Researcher: The target is a cytidylyltransferase domain-containing protein from Paenibacillaceae, possibly just one domain of it: MKVIVIIQARMGSTRLPGKIMLPLGSTVVLDYVVSRSKQIGGVTDVIIATSTSDKDTPIWEWCKKNQVSCFRGSEEDVLSRFYDCATAYQPDYFIRVTSDCPFLDYQMMNQIMKQVEEQPVDFVFVNGALPRGLEAEIASFSALETMNRVAREAKYREHVTYYAYEHKHQFQTTSFQAPISLCHPEIRITLDTEDDYLLCHAVAQHFNGDLLVPSQSIVDYLLEHPELAQINSHVKQKDI

The starting binder is a nanobody, with both chains numbered sequentially: EVQLVESGGGLVQAGGSLRLSCVASGITISGNVNAWYRQPPGNERDWVATITESFILYADSVKGRFTVSRDNAKNTLYLQMNSLEPEDTATYYCWDLEAFIWGQGTLVTVSS

Modelled complex:
């Protein structure tokens, strides 16, 4: 089973422009995302998929300096960017990662990978009310190919997996039960706003800049320190 | 054209103080995210401090000794460095998130 990670990354952001290049620990936000993606067992390649826009050249330069694979494609058509990127690698599966999740749970993804190896499907739904910022999504390359061919509305081109969520019966699907110890939906550990960044910074400092700190340890830390969890508790997640 | 120009570096004895300035032109720093970095001789560039509209953050190695500020009327970012140590010797750079640009740097040398 050949599995790749595709990290979508852009400099553009409405609420915090250039957020993925902000300092975090001893490095930058994007390095957390890449380093944690590389810890997903059985993955053959980790690729940053960015746009061809000049605004995104800093991402390409960062990838060159840090020896990270980088694919440049459509700015607006994220679905085609993923498809074109994946086509170069011919995987059986891809894992979609968004670059606003510096603390993504690579250990949970390892468990999902084992489940897919035993029971091949197109898509795995995670059951459980998780904190924002822990999840990555696995899907078959054949599902990506189908979505790229048939999902024509702009909302499906912008959000890579949204077509599958609205048309589940066109795909083979299963579910994965999130560990109860992670199910704390009041916690938000994603990066969109300045308050999100302040919280991410405090977490990174507490764990001494450990790029690979277990997400469970972060959740446990925030449960013990509700004053930190409150820093961004007012922030609303944008709708699709 | 967008520029950041650092100044105020020089030679100072251990225990001394120095104030760095970063003048922005072609861009407004008010409402933006700015940072100071430093590159010690023969080493990688290290983060020093970040300033936003809402908060200021410092690297542990400079906390309590360095203070970042900005003067929106002068479009200038500052770094006040007190209780300098030889380990603070580096080229100091200012940085702007929105424009994603660096200044050319100013050298600080701290002698024992």
């Amino acid at each position: 089973m050949k599995v790749i990670v595709i990290i979508q990354a852009r400099m553009g952001s409405t609420r915090l422009p250039g957020k993925i290049m902000l300092p975090l620990g001893s490095t930058v936000v994007l390095d957390y995302v890449v380093s944690r993606s590389k810890q997903i067992g059985g993955v053959t390649d980790v690729i940053i998929a960015t746009s061809t826009s000049d605004k995104d050249t800093p991402i390409w330069e960062w990838c060159k300096k840090n020896q990270v694979s980088c694919f440049r494609g459509s700015e607006e058509d994220v679905l085609s960017r993923f498809y074109d990127c994946a086509t170069a690698y011919q995987p059986d599966y891809f894992i979609r990662v968004t670059s606003d999740c510096p603390f993504l749970d690579y250990q949970m993804m390892n468990q999902i990978m084992k489940q897919v190896e035993e029971q091949p499907v197109d898509f795995v739904f995670v059951n459980g009310a998780l904190p924002r910022g822990l999840e990555a999504e696995i899907a078959s390359f054949s599902a990506l190919e189908t979505m790229n061919r048939v999902a024509r509305e702009a909302k499906y081109r912008e959000h890579v997996t949204y077509y599958a969520y609205e048309h589940k019966h066109q795909f083979q699907t299963t579910s994965f039960q999130a560990p109860i110890s992670l199910c704390h939906p009041e916690i938000r550990i994603t990066l969109d706003t300045e308050d999100d960044y302040l919280l991410c910074h405090a977490v990174a400092q507490h764990f001494n800049g450990d790029l690979l700190v277990p997400s469970q340890s972060i959740v446990d830390y925030l449960l013990e320190h509700p004053e930190l969890a409150q820093i961004n508790s007012h922030v609303k997640q944008k709708d699709i | 054209e967008v520029q950041l120009v650092e100044s105020g570096g020089g030679l100072v004895q251990a225990g001394g103080s120095l104030r760095l300035s970063c003048v922005a032109s072609g861009i407004t720093i008010s409402g933006n995210v700015n940072a100071w970095y430093r590159q010690p001789p023969g080493n990688e560039r290290d983060w020093v401090a970040t300033i936003t509209e809402s908060f200021i953050l410092y690297a542990d190695s400079v906390k309590g000794r360095f203070t970042v500020s900005r003067d929106n009327a002068k479009n200038t970012l500052y770094l006040q460095m007190n209780s300098l140590e030889p380990e603070d010797t580096a080229t100091y750079y200012c940085w702007d998130l929105e424009a994603f640009i660096w200044g050319q740097g100013t050298l600080v040398t701290v002698s024992s």

Modeller: Every structure and binding outcome here is a prediction, with no measured affinity behind it.

Researcher: The first design makes F55R in the binder's CDR2. Phe55 has no known partners, since the starting complex cannot be modelled with confidence. Is the target held more firmly?

Modeller: No, it is predicted to be held less firmly. The pose remains uncertain, so contacts cannot explain why.

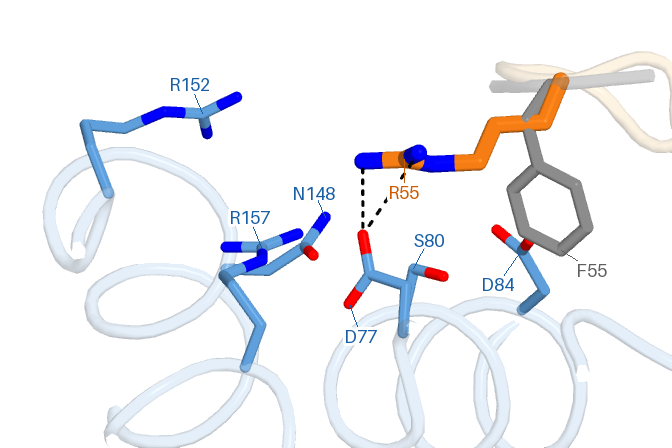
F55R near the target's Asp77, Asp84 and Arg157, with the old binder laid onto the new pose (old side chain gray, new orange, target residues blue). The close-ups each come from a single predicted structure, whose polar contacts are dashed; only those that persist from model to model count as bonds in the text.

Researcher: Does T50W+L97Y, in CDR2 and CDR3, tighten or loosen the modelled complex? Neither old residue has dependable contacts.

Modeller: It loosens it. The two large aromatics bring no reliable pose, and their effects cannot be separated.

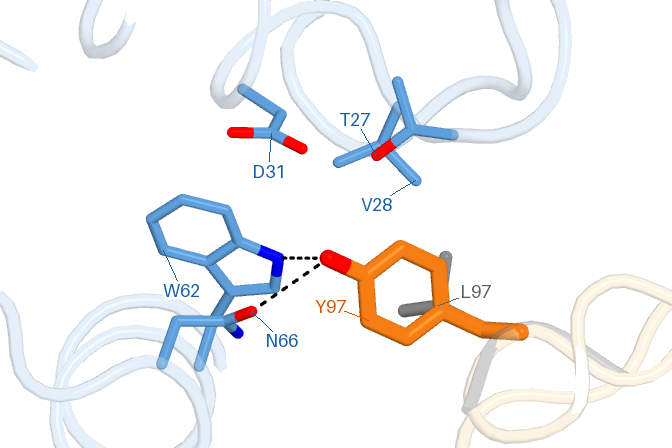
L97Y near the target's Asp31, Trp62 and Asn66, with the old binder laid onto the new pose.

Researcher: CDR3's Glu98 is equally hard to place. Does E98A make the binder stick better?

Modeller: Yes, predicted binding improves, and this becomes the current lead. A credible pose emerges, with Ala98 grazing the target's Pro17. So light a contact suggests that losing the acid matters more than adding the methyl.

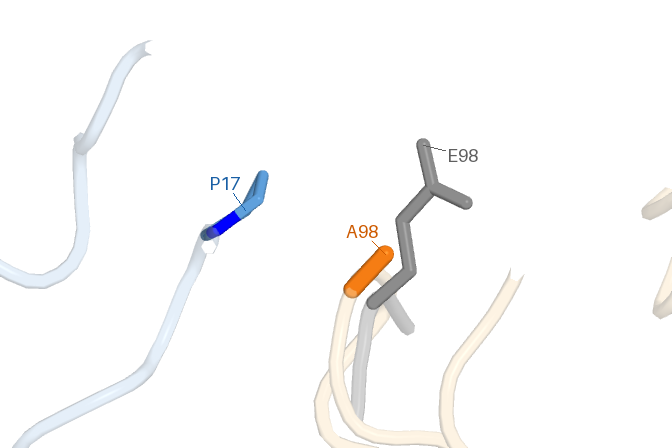
E98A with the target's Pro17.

Researcher: Next is F55R+A98L. The binder's Phe55 now rests against the target's Glu194, Tyr197 and Leu198, while Ala98 brushes Pro17. Is the hold firmer?

Modeller: No, it is predicted to be far weaker, and the pose becomes unreliable. Arginine may be a poor substitute for a ring on that largely hydrophobic patch, though Leu98 could also be responsible.

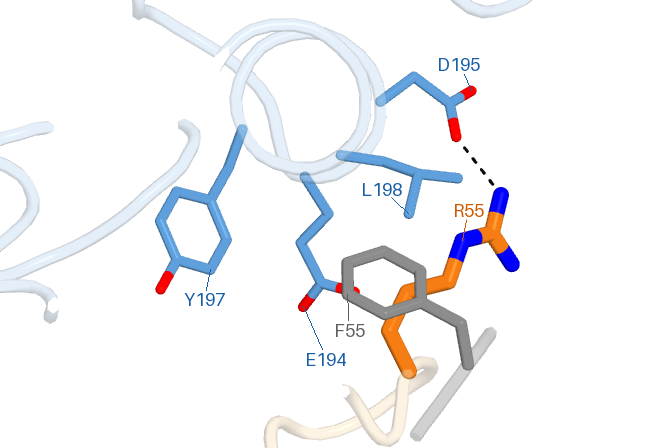
F55R with the target's Glu194, Asp195, Tyr197 and Leu198.

Researcher: In CDR1, Val33 just reaches the target's Leu16, Leu22 and Glu194. Does V33I tighten or loosen the complex?

Modeller: It loosens the modelled complex. Ile33 packs against Leu22, but the binder's Thr52 loses its packing against Glu194. The extra carbon may shift the neighbouring CDR2.

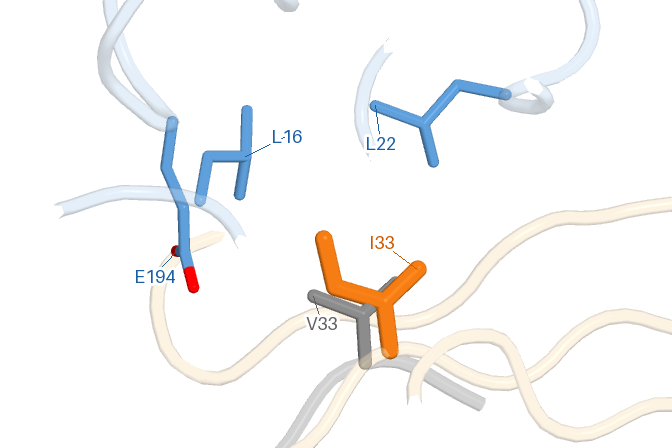
V33I with the target's Leu16, Leu22 and Glu194.

Researcher: Does A98I help the binder stick? The alanine makes only that faint contact with the target's Pro17.

Modeller: No, predicted binding is much worse, with no trustworthy pose. A side chain that branches so close to the backbone may not suit this part of CDR3.

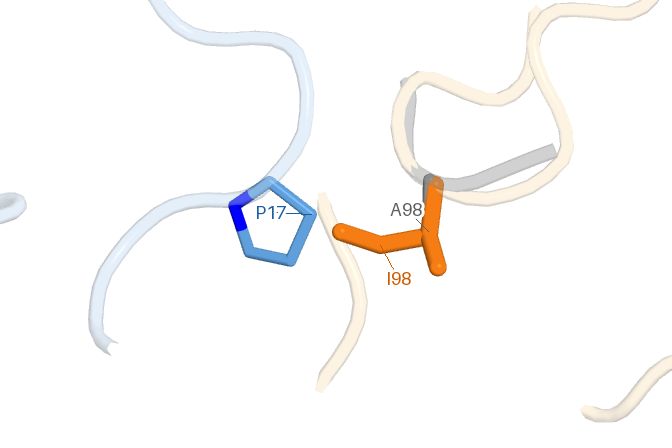
A98I with the target's Pro17, the variant laid onto the earlier design's pose.

Researcher: Consider L57R+F100S. CDR2's Leu57 lies against the target's Tyr197, Leu198 and His201, and CDR3's Phe100 against Met11, Met21 and Pro58. Is the target bound more firmly?

Modeller: No, far less firmly in the prediction, and the binder can no longer be placed reliably. Both changes put polar groups where hydrophobic ones packed, so either could account for it.

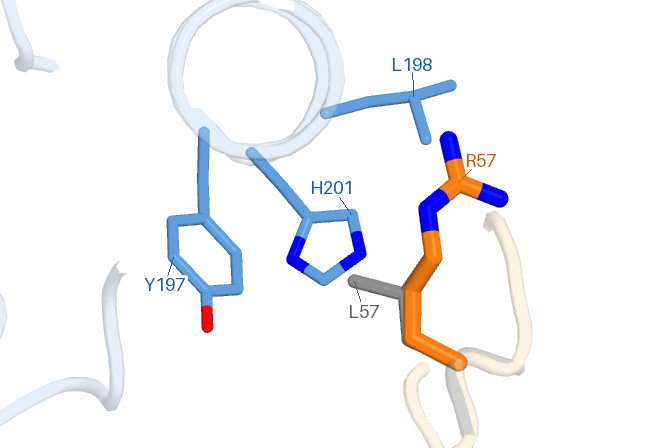
L57R with the target's Tyr197, Leu198 and His201, the variant laid onto the earlier design's pose.

Researcher: What does V33I+S54K do to the complex? Val33 skims the target's Leu16, Leu22 and Glu194, and CDR2's Ser54 hydrogen-bonds to Glu194.

Modeller: It tightens the modelled complex, and both changes enter the current lead. Ile33 packs against all three residues, while Lys54 forms a salt bridge with the target's Asp195. Since V33I alone was unfavourable, the gain probably comes from lysine's positive charge meeting this acidic spot.

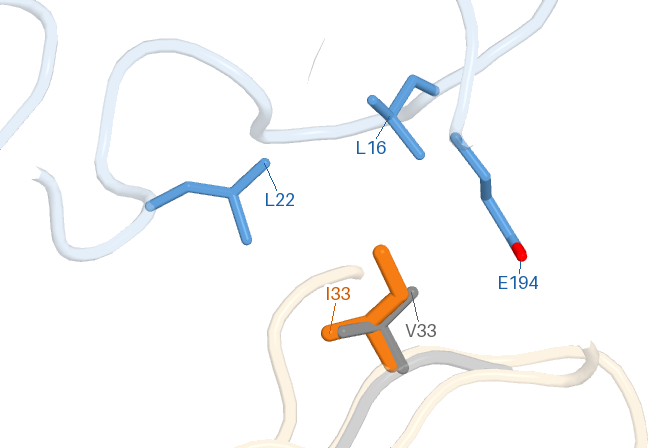
V33I with the target's Leu16, Leu22 and Glu194.

Researcher: K54N replaces the lysine paired with Asp195. Does the binder stick better?

Modeller: No, predicted binding falls sharply and the pose is in doubt. Asparagine can hydrogen-bond, but it is shorter and neutral, which suggests that reach and charge matter here.

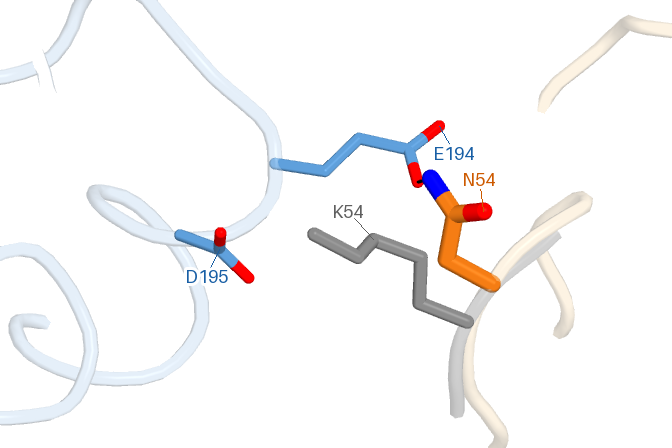
K54N with the target's Glu194 and Asp195.

Researcher: Ala98 still only grazes the target's Pro17. Does A98R give a firmer hold than the current lead has?

Modeller: Yes, a far firmer one is predicted, and Arg98 is carried forward. It too only grazes Pro17, and the binder's Ile33 loses its packing against Leu16, so contacts do not explain the gain. With arginine ahead of alanine, and alanine ahead of glutamate, charge may contribute.

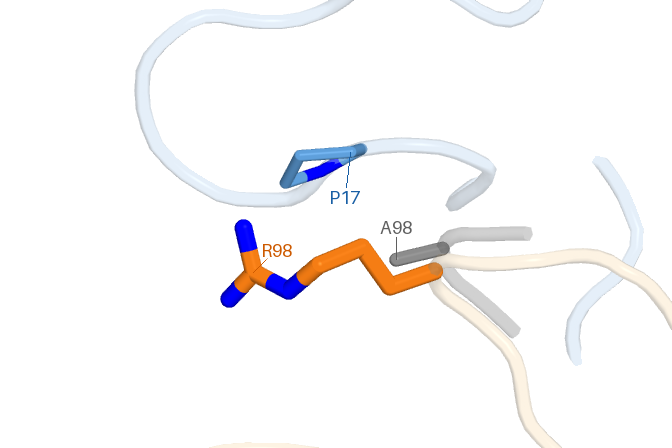
A98R with the target's Pro17.

Researcher: Does F55L+L57Y tighten or loosen things? Phe55 covers the target's Glu194, Tyr197 and Leu198, and Leu57 meets Tyr197 and His201.

Modeller: It greatly loosens the modelled complex, leaving no dependable pose. Moving the ring from 55 to 57 keeps both positions largely hydrophobic, so shape probably matters along this helix. Neither change can be singled out.

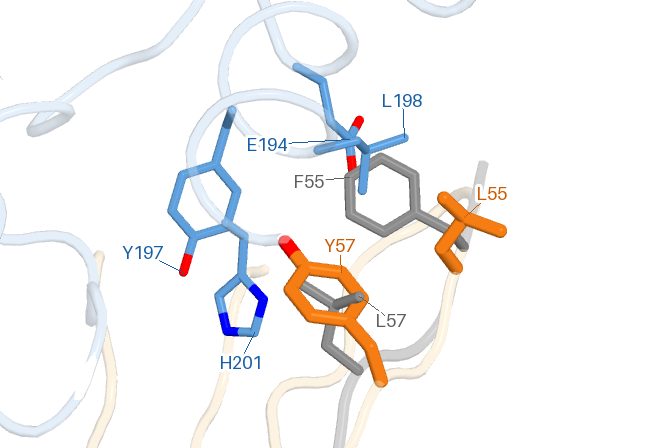
F55L+L57Y with the target's Glu194, Tyr197, Leu198 and His201.

Researcher: Does K54S+L97M improve binding? Lys54 pairs with the target's Asp195, and Leu97 nestles against Pro17, Gly18 and Leu22.

Modeller: No, predicted binding is much worse and the placement is uncertain. Serine cannot make the salt bridge, echoing K54N, but methionine's own effect is unknown.

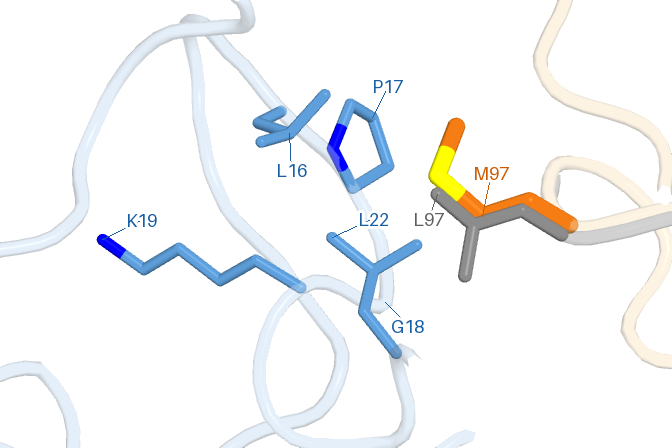
L97M with the target's Pro17, Gly18 and Leu22, the variant laid onto the earlier design's pose.

Researcher: L97S alone replaces that leucine against Pro17, Gly18 and Leu22. Is the target held more firmly?

Modeller: No, far less firmly, by prediction. Ser97 hydrogen-bonds to Pro17's backbone, and the binder's Ile33, Tyr37 and Trp95 gain packing against the target's Leu16, Pro23 and Met21, respectively. Apparently none of this makes up for leucine's nonpolar fit against the loop.

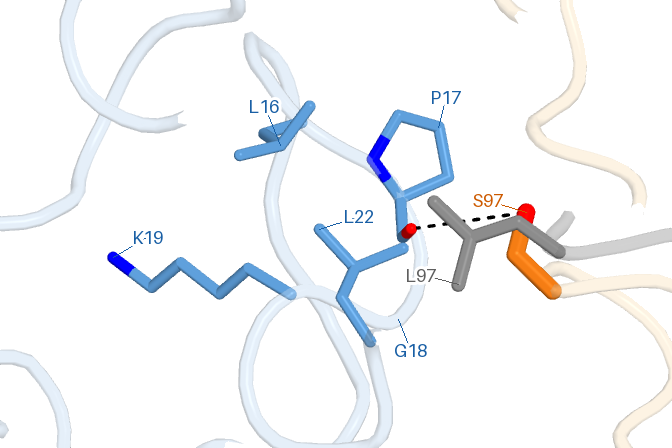
L97S with the target's Leu16, Pro17, Gly18, Lys19 and Leu22.

Researcher: CDR2's Glu53 makes only glancing contact with the target's Glu194. Does E53T tighten or loosen the complex?

Modeller: It tightens the modelled complex and joins the current lead. Thr53 packs against Glu194 and hydrogen-bonds to it, including through backbone. A likely repulsion between two acids gives way to a small hydrogen-bond donor.

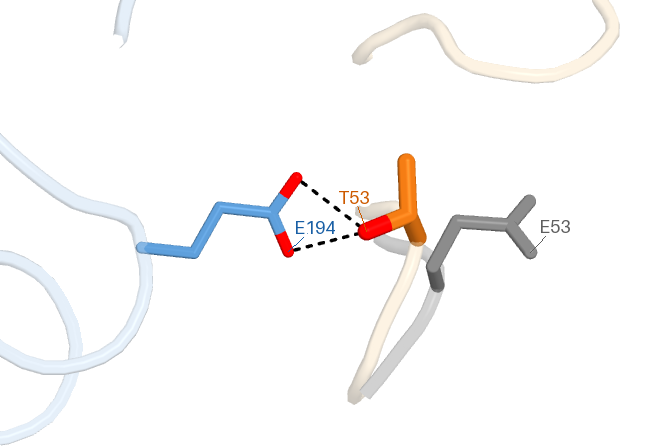
E53T with the target's Glu194.

Researcher: Does L57I+F100D make the binder stick better? Leu57 sits against the target's Tyr197 and His201, and Phe100 against Met11, Met21 and Pro58.

Modeller: No, predicted binding gets worse. Ile57 keeps both partners, but Asp100 retains only Pro58. The binder's Asp60 and Trp95 gain packing against Gln205 and Met21, respectively. Losing the ring's contact with two methionines is the likelier cause, though the changes are not separated.

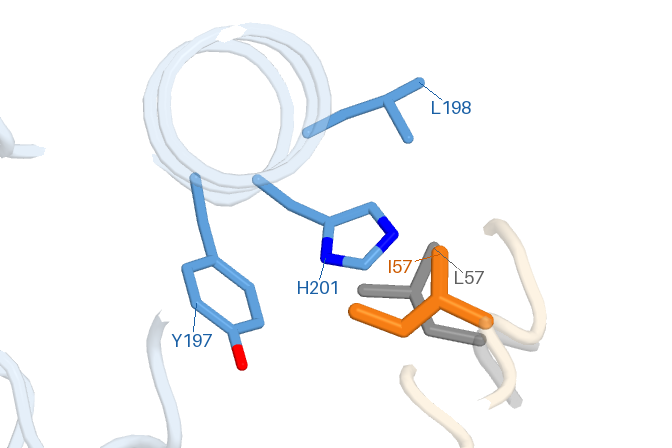
L57I with the target's Tyr197, Leu198 and His201.

Researcher: Which design is best overall?

Modeller: The one carrying V33I+E53T+S54K+E98R, which has a confidently modelled interface and is predicted to bind far better than the start: EVQLVESGGGLVQAGGSLRLSCVASGITISGNINAWYRQPPGNERDWVATITTKFILYADSVKGRFTVSRDNAKNTLYLQMNSLEPEDTATYYCWDLRAFIWGQGTLVTVSS

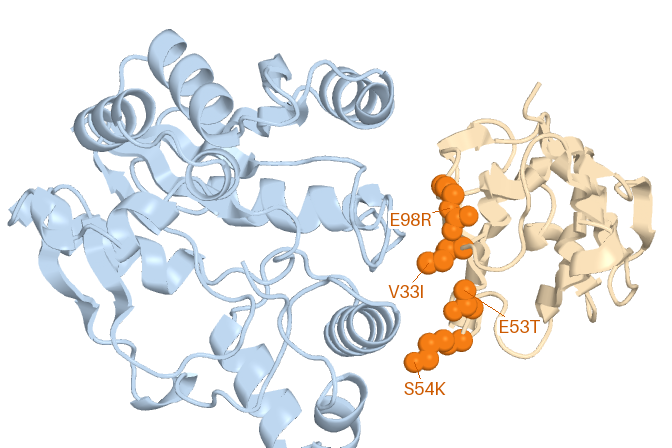
The whole final complex, with the target pale blue, the binder pale orange and side chains that differ from the start as orange spheres.

Researcher: What does this target want from a binder?

Modeller: The predictions favour a CDR2 matched to the target's helix. At its acidic end, the binder's Thr52, Thr53 and Lys54 backbone hydrogen-bond to Glu194, while the lysine's charge pairs with Asp195. Further along, they favour aromatic Phe55 and aliphatic Leu57 over Tyr197, Leu198 and His201. From the framework, Trp47 packs against the target's Pro23 and His201, and Asp60 hydrogen-bonds to Gln205, though neither was varied.

On the target's loops, they favour nonpolar side chains: the binder's Ile33 against Leu22, Leu97 against Gly18 and Leu22, and Phe100 against Met11, Met21 and Pro58. Arginine is preferred at 98, for reasons the contacts leave open.

They argue against glutamate at 53 or 98, a short neutral residue in place of Lys54, isoleucine at 98 and serine at 97. Polar replacements at 55, 57 and 100 also look unfavourable, although the evidence at 57 and 100 comes only from paired changes.